Q: The target is dynein light chain from Wallemia mellicola: MTGNSADDKPKIPKAVIKNVDMSQELQQSAIDITSNALEKYTVEKDIASFIKKEFDRVHGATWHVVVGKSFGSFVTHETNHFIYFYMGTSMAFLIFKSG

The starting nanobody, numbered sequentially like the target, is: EVQLVESGGGLVQAGDSLRLSCTASGRTFSNNAFAWFRQAPGKEREFVSVIRWSSGSTDYADSVRGRFSISADSAKNTVYLQMNSLKPEDTAVYYCAVVRMRGGYIVIYPGGPYHWGQGTQVTVSS

Structure prediction before any mutation:
Amino acid sequence: MTGNSADDKPKIPKAVIKNVDMSQELQQSAIDITSNALEKYTVEKDIASFIKKEFDRVHGATWHVVVGKSFGSFVTHETNHFIYFYMGTSMAFLIFKSG
Amino acid sequence: EVQLVESGGGLVQAGDSLRLSCTASGRTFSNNAFAWFRQAPGKEREFVSVIRWSSGSTDYADSVRGRFSISADSAKNTVYLQMNSLKPEDTAVYYCAVVRMRGGYIVIYPGGPYHWGQGTQVTVSS
Repeated sequence: MTGNSADDKPKIPKAVIKNVDMSQELQQSAIDITSNALEKYTVEKDIASFIKKEFDRVHGATWHVVVGKSFGSFVTHETNHFIYFYMGTSMAFLIFKSG
Repeated sequence: EVQLVESGGGLVQAGDSLRLSCTASGRTFSNNAFAWFRQAPGKEREFVSVIRWSSGSTDYADSVRGRFSISADSAKNTVYLQMNSLKPEDTAVYYCAVVRMRGGYIVIYPGGPYHWGQGTQVTVSS
């Protein structure tokens, strides 16, 4: 349909894991839950909320989620419960467990 | 398990073309992608190109876009990388890898454990 929002040569979207201390199973869950959130929501706060709630539900509390194009972060997290990744070209996701 | 064998590398002149092949043996992959990576001396392994098995969709690193073309022959479990207009900067060991698709995304792990082939050397002299 749309011509202007579609590239003439469509790219396969990539999930680029930048920094991780997390099991492969949990990393896969992070990508799956985040992709679902992106299908449902466009506002960064709503995306973060969905991901946080799903992580708490599926993997047990307590998770924290940050979503945005550009941010610095420095957090203390539980061992094996931290992932920082990009989805698509410009959106970054930080998911970690603390508390 | 899957085994990946790259071939087709060699020594060529700037401006030449080469075609790399990657043959997968073992199980078939209905919802995976195949990617080429390369590693130049003193550099980290970098993404070059990917083809999604199910759709035939492709993507390329900006540095090779328009010069390289990835394709697949699913009957032979083989992925090809046609490299045209080669430059000295393309000199590297080229690796084929199976990459996972999740939620419609190719997942790139930092230095992660892909199923790599042995690699094939491409050297482009000026």

A: All structures and outcomes here are computed, and none has been tested by experiment.

Q: What comes of mutating the binder's Gly103 to Ser and Tyr109 to Asp, both in CDR3?

A: Predicted binding is improved, and the pair enters the working design. Gly103 only grazes the target's Asp32 and Ser35, whereas serine hydrogen-bonds to Asp32. Asp109 rests against the target's Ile17, as tyrosine does. The new hydrogen bond is a plausible reason, though neither mutation is tried alone.

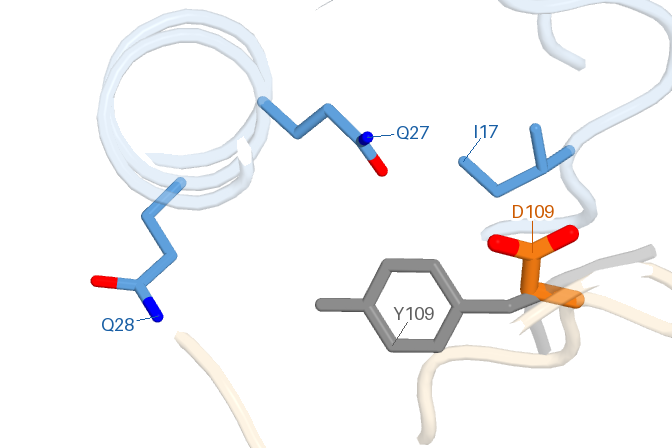
Tyr109 to Asp, with the old side chain gray, the new one orange and the target's Ile17, Gln27 and Gln28 blue. These views use one predicted model apiece and draw its polar contacts as dashes; the discussion ignores those that don't recur across predictions.

Q: How about Ser103 to Phe with Asp109 to Glu?

A: These are predicted to be very harmful, leaving no reliable binding arrangement, so the working design stands. Phenylalanine cannot make serine's hydrogen bond to the target's Asp32, and glutamate lengthens the side chain beside its Ile17. Either could be responsible.

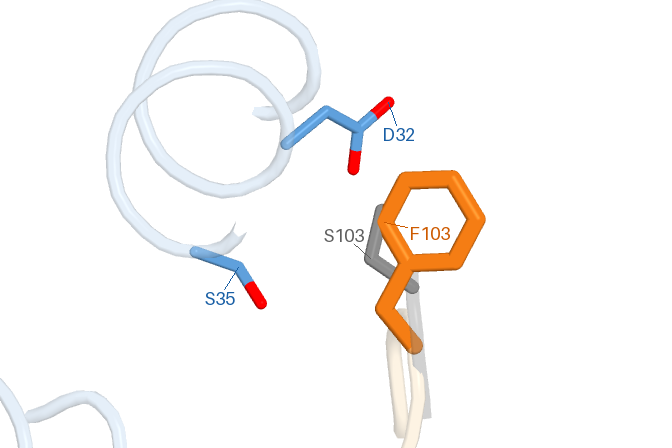
Ser103 to Phe, near the target's Asp32 and Ser35.

Q: And Tyr105 to Lys with Ile106 to Leu, in the middle of CDR3?

A: Predicted affinity decreases sharply, and both are dropped. The variant has no dependable placement. In the working design, Tyr105 lies against the target's Pro13, Lys14 and Met87, while Ile106 touches Ile12 and forms backbone hydrogen bonds with Pro13 and Ala15. Lysine gives up a broad ring, and leucine may favor that strand-like pairing less.

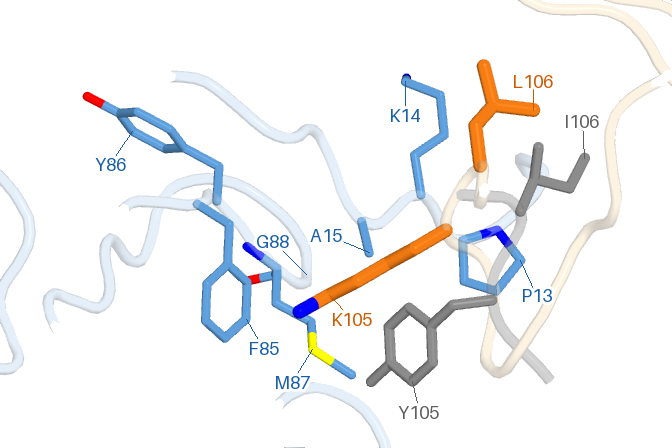
Tyr105 to Lys and Ile106 to Leu, laid onto the earlier pose near the target's Pro13, Lys14, Ala15 and Met87.

Q: What about Ile106 to Val alone?

A: This is predicted to be beneficial and joins the working design. Valine keeps the contact with the target's Ile12 and the backbone bonds to Pro13 and Ala15, so the contacts do not explain the gain. Like isoleucine, it branches at the beta carbon, which suits a strand, and its smaller size may fit more easily.

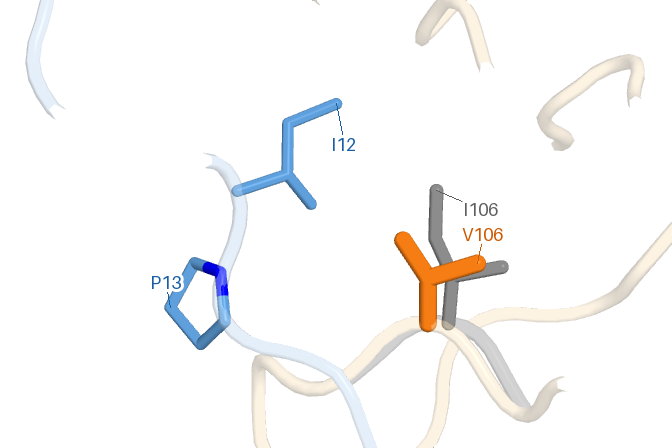
Ile106 to Val, beside the target's Ile12 and Pro13.

Q: What happens with Asp59 to Trp in CDR2 and Gly104 to Tyr in CDR3?

A: The variant scores far below the working design, has no trustworthy pose and is discarded. Asp59 touches the target's Lys11 and Ile12 and forms a salt bridge with Lys14, which tryptophan cannot do. Gly104 just brushes the target's Pro13, and a ring there might crowd the loop.

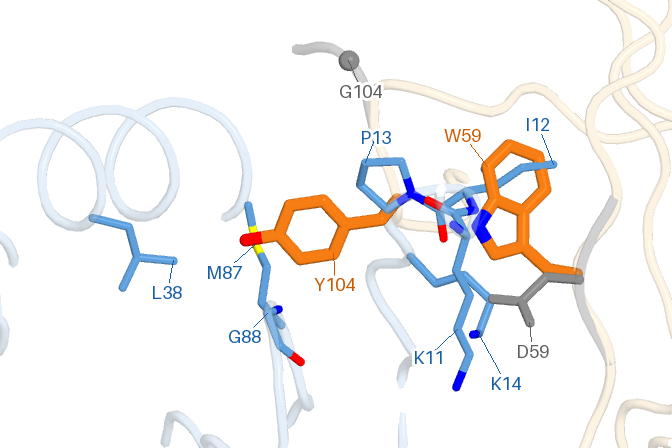
Asp59 to Trp and Gly104 to Tyr, laid onto the earlier pose near the target's Lys11, Pro13, Lys14 and Met87.

Q: How do Tyr105 to Ser and Asp109 to Ile fare?

A: Predicted binding is greatly reduced, and neither is kept. No convincing complex emerges. Serine is probably too small to span the target's Pro13, Lys14, Ser35 and Met87 as tyrosine does, although replacing the aspartate beside the target's Ile17 could also matter.

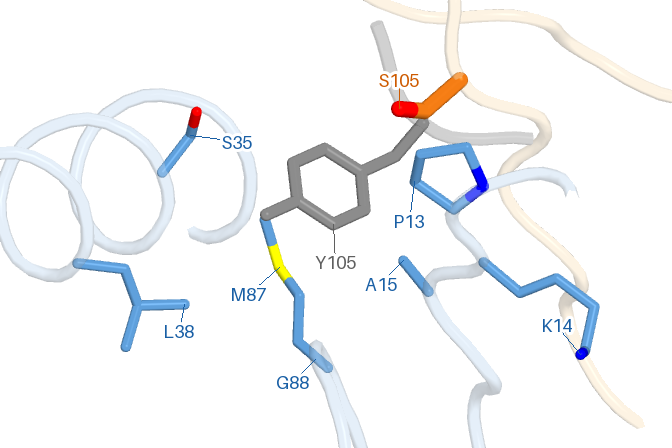
Tyr105 to Ser, laid onto the earlier pose among the target's Pro13, Lys14, Ser35 and Met87.

Q: What does Ser103 to Arg do?

A: It is predicted to be neutral, so serine stays. Arginine leans against the target's Asp32 without the hydrogen bond, and the binder's Val107 loses touch with the target's Ile17. Evidently the position tolerates a long side chain, perhaps because a positive charge near Asp32 offsets the losses.

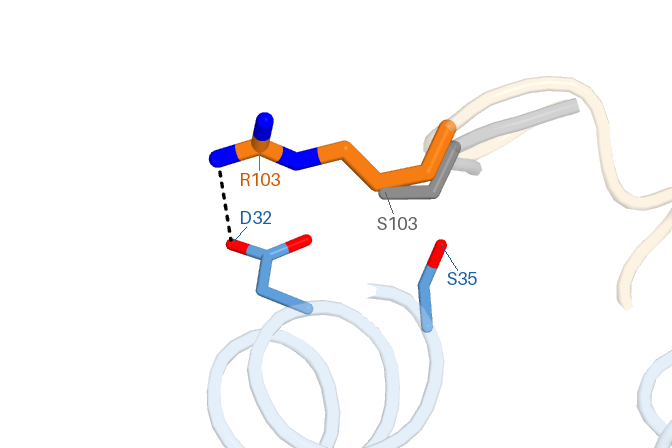
Ser103 to Arg, near the target's Asp32 and Ser35.

Q: What about Ser57 to Ile with Asp59 to Glu, both in CDR2?

A: The pair is predicted to be strongly deleterious and is set aside. Ser57 touches only the target's Ile12, while isoleucine also reaches Pro10 and Lys11. Glu59 still touches the target's Lys14 but loses the salt bridge and the contacts with Lys11 and Ile12. Keeping the charge may not suffice when the side chain's length changes, though Ile57 could share the blame.

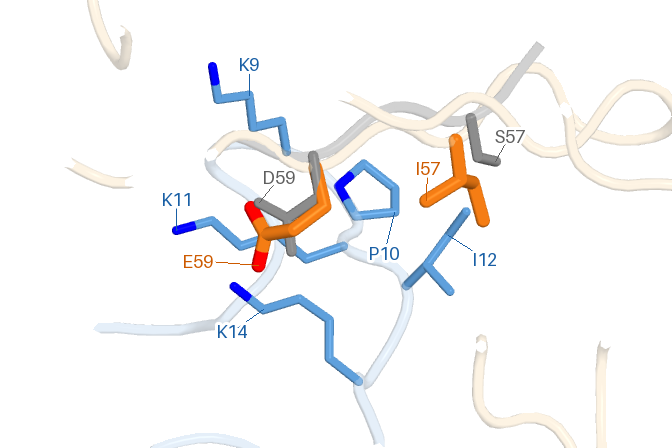
Asp59 to Glu and Ser57 to Ile, alongside the target's Pro10, Lys11, Ile12 and Lys14.

Q: And Val50 to Ser in CDR2 with Pro110 to Trp in CDR3?

A: Predicted affinity decreases steeply, with no credible pose, and the working design is unchanged. Val50 and Pro110 only skim the target's Ile12 and Ile17, respectively, so lost contacts explain little. These residues may instead help hold the binder's loops in shape.

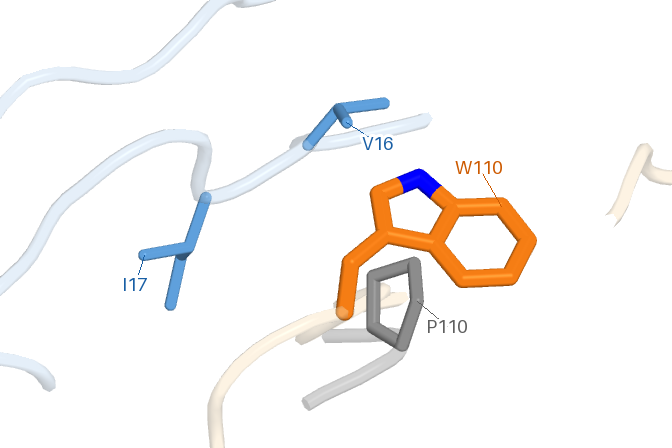
Pro110 to Trp, near the target's Val16 and Ile17.

Q: What follows from Val50 to Met and Ser55 to Gln in CDR2?

A: They are predicted to be harmful and are not carried forward. Methionine loses valine's faint contact with the target's Ile12, and position 55 makes no lasting contact as either residue. The binder's Tyr105 gains the target's Ala15, and Pro110 replaces Asp109 against its Ile17, suggesting a small shift in CDR3.

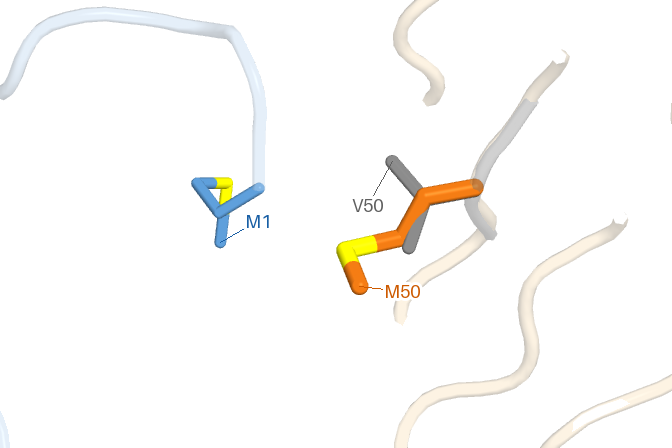
Val50 to Met, with the old binder laid onto the new pose and the target's Met1 drawn.

Q: How about Val106 to Gln with Val107 to Phe in CDR3?

A: This variant scores well below the working design, cannot be placed with confidence and is dropped. Val106 pairs its backbone with the target's Pro13 and Ala15, and Val107 nestles against the target's Ile17 and Ile31. A polar glutamine and a bulky ring may disturb that close, largely hydrophobic fit.

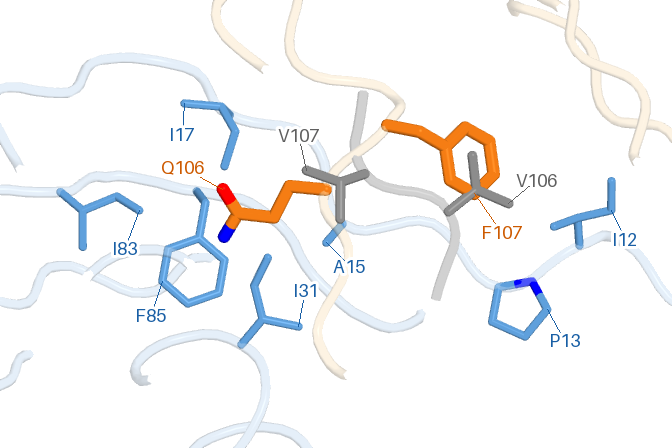
Val106 to Gln and Val107 to Phe, laid onto the earlier pose near the target's Ile12, Ala15, Ile17 and Ile31.

Q: And Val50 to Ile by itself?

A: Predicted binding is reduced, so valine remains. Both residues make only marginal contact with the target's Ile12, which leaves the loss unexplained. Since every substitution here accompanies a decline, valine may fit the binder's own structure best.

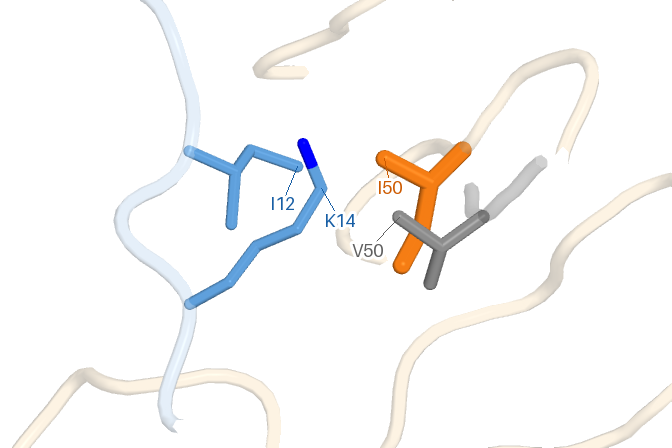
Val50 to Ile, near the target's Ile12 and Lys14.

Q: What about Phe34 to Val in CDR1 with Arg102 to Tyr in CDR3?

A: Predicted affinity increases, and the working design takes both. Position 34 has no stable target contact before or after. Tyr102 keeps arginine's contacts with the target's helical Gln28 and Ile31 but gives up the salt bridge to Asp32, against which the binder's Ser103 now settles. A flat ring may suit this helix face, although Val34 could contribute indirectly.

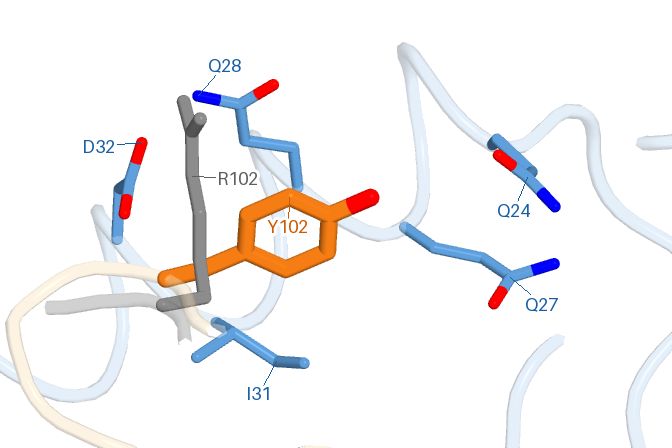
Arg102 to Tyr, by the target's Gln28, Ile31 and Asp32.

Q: What is the effect of Arg52 to Ser in CDR2 with Tyr102 to Leu?

A: The combination is predicted to be deleterious and is rejected. Arg52 lies against the target's Ile12, which serine hardly reaches. Leu102 still meets the target's Gln28 and Ile31, but the binder's Val107 loses Ile31. New hydrogen bonds, from the binder's Thr58 backbone to Ile12 and its Arg100 to the target's Gln24, apparently do not compensate.

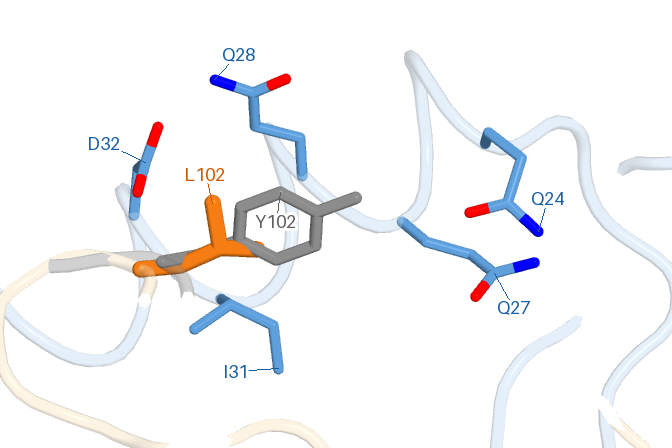
Tyr102 to Leu, by the target's Gln28, Ile31 and Asp32.

Q: And Ala33 to Pro in CDR1 with Trp53 to Val in CDR2?

A: These are predicted to be helpful, and both enter the working design. Neither position touches the target consistently, before or after, so the contacts offer no explanation. An effect on loop shape or stiffness is possible.

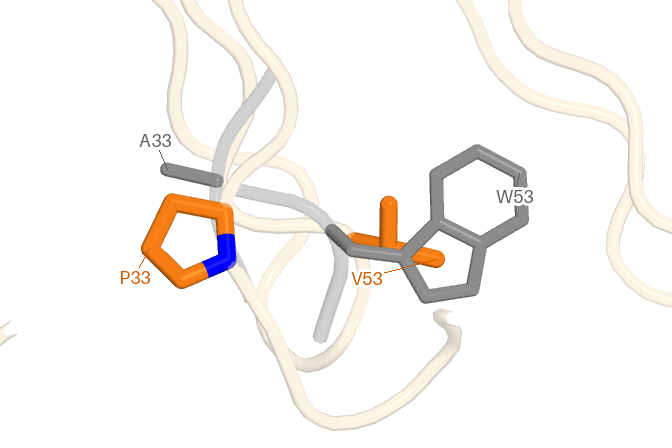
Ala33 to Pro and Trp53 to Val, with no target residue close enough to be drawn.

Q: What does Arg100 to Gly do in CDR3?

A: It scores below the working design, so arginine is retained. Arg100 hydrogen-bonds to the target's Gln27, whereas glycine makes no lasting contact. The binder's Arg52 and Asp59 also lose the target's Ile12, suggesting that the effect spreads across the interface.

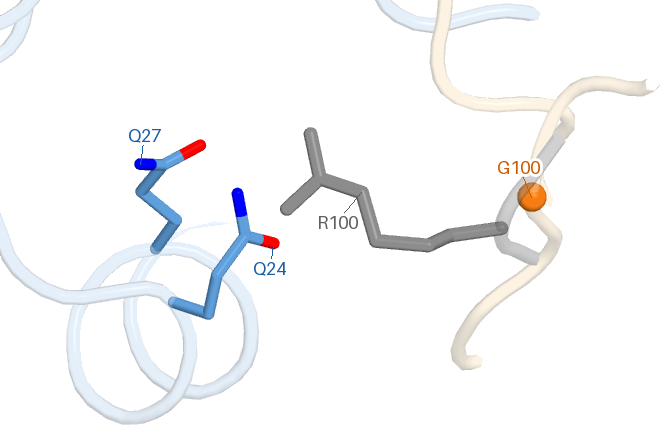
Arg100 to Gly, near the target's Gln24 and Gln27.

Q: How about Asp59 to Trp with Tyr105 to Ile?

A: Predicted binding is much reduced, no reliable pose remains, and both are dropped. The pair removes the salt bridge to the target's Lys14 and the ring lying against its Pro13, Lys14, Ser35 and Met87. Either loss might be enough.

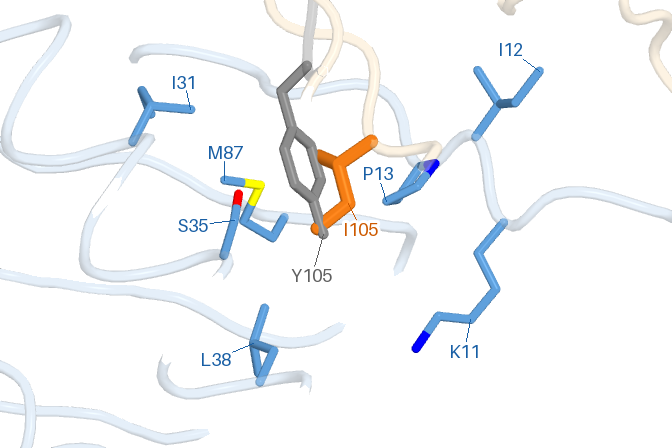
Tyr105 to Ile, near the target's Pro13, Ser35 and Met87.

Q: Which design is best overall?

A: The working design from round 15 scores far above the start and has a confidently predicted interface. It carries Ala33 to Pro, Phe34 to Val, Trp53 to Val, Arg102 to Tyr, Gly103 to Ser, Ile106 to Val and Tyr109 to Asp.

Its sequence is: EVQLVESGGGLVQAGDSLRLSCTASGRTFSNNPVAWFRQAPGKEREFVSVIRVSSGSTDYADSVRGRFSISADSAKNTVYLQMNSLKPEDTAVYYCAVVRMYSGYVVIDPGGPYHWGQGTQVTVSS

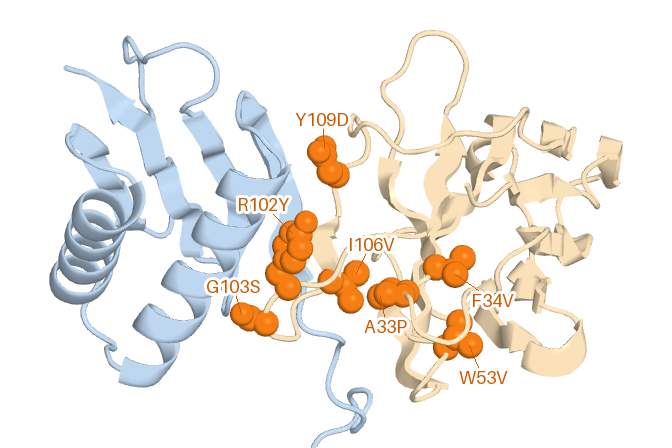
The final complex, with the target pale blue, the binder pale orange and side chains that differ from the start as orange spheres.

Q: What does this target want from a binder?

A: The predictions favor a CDR3 that pairs like a strand with the target's Pro13, Ala15 and Ile17, using the backbone of the binder's Val106 and Ile108, with compact Val107 against the target's Ile17 and Ile31. Along the target's helix, they favor the binder's Arg100 bonding to Gln27, Tyr102 covering Gln28 and Ile31, and serine or arginine at 103 facing Asp32.

They also favor keeping the binder's Tyr105 against the target's Pro13 and Met87, and its Asp59 paired with the target's Lys14. Every variant replacing either scores far lower, though always with a second mutation. On the same computed evidence, avoid replacing the binder's Val50 or removing its Arg100 side chain, and be wary of bulky rings at 104, 107 and 110.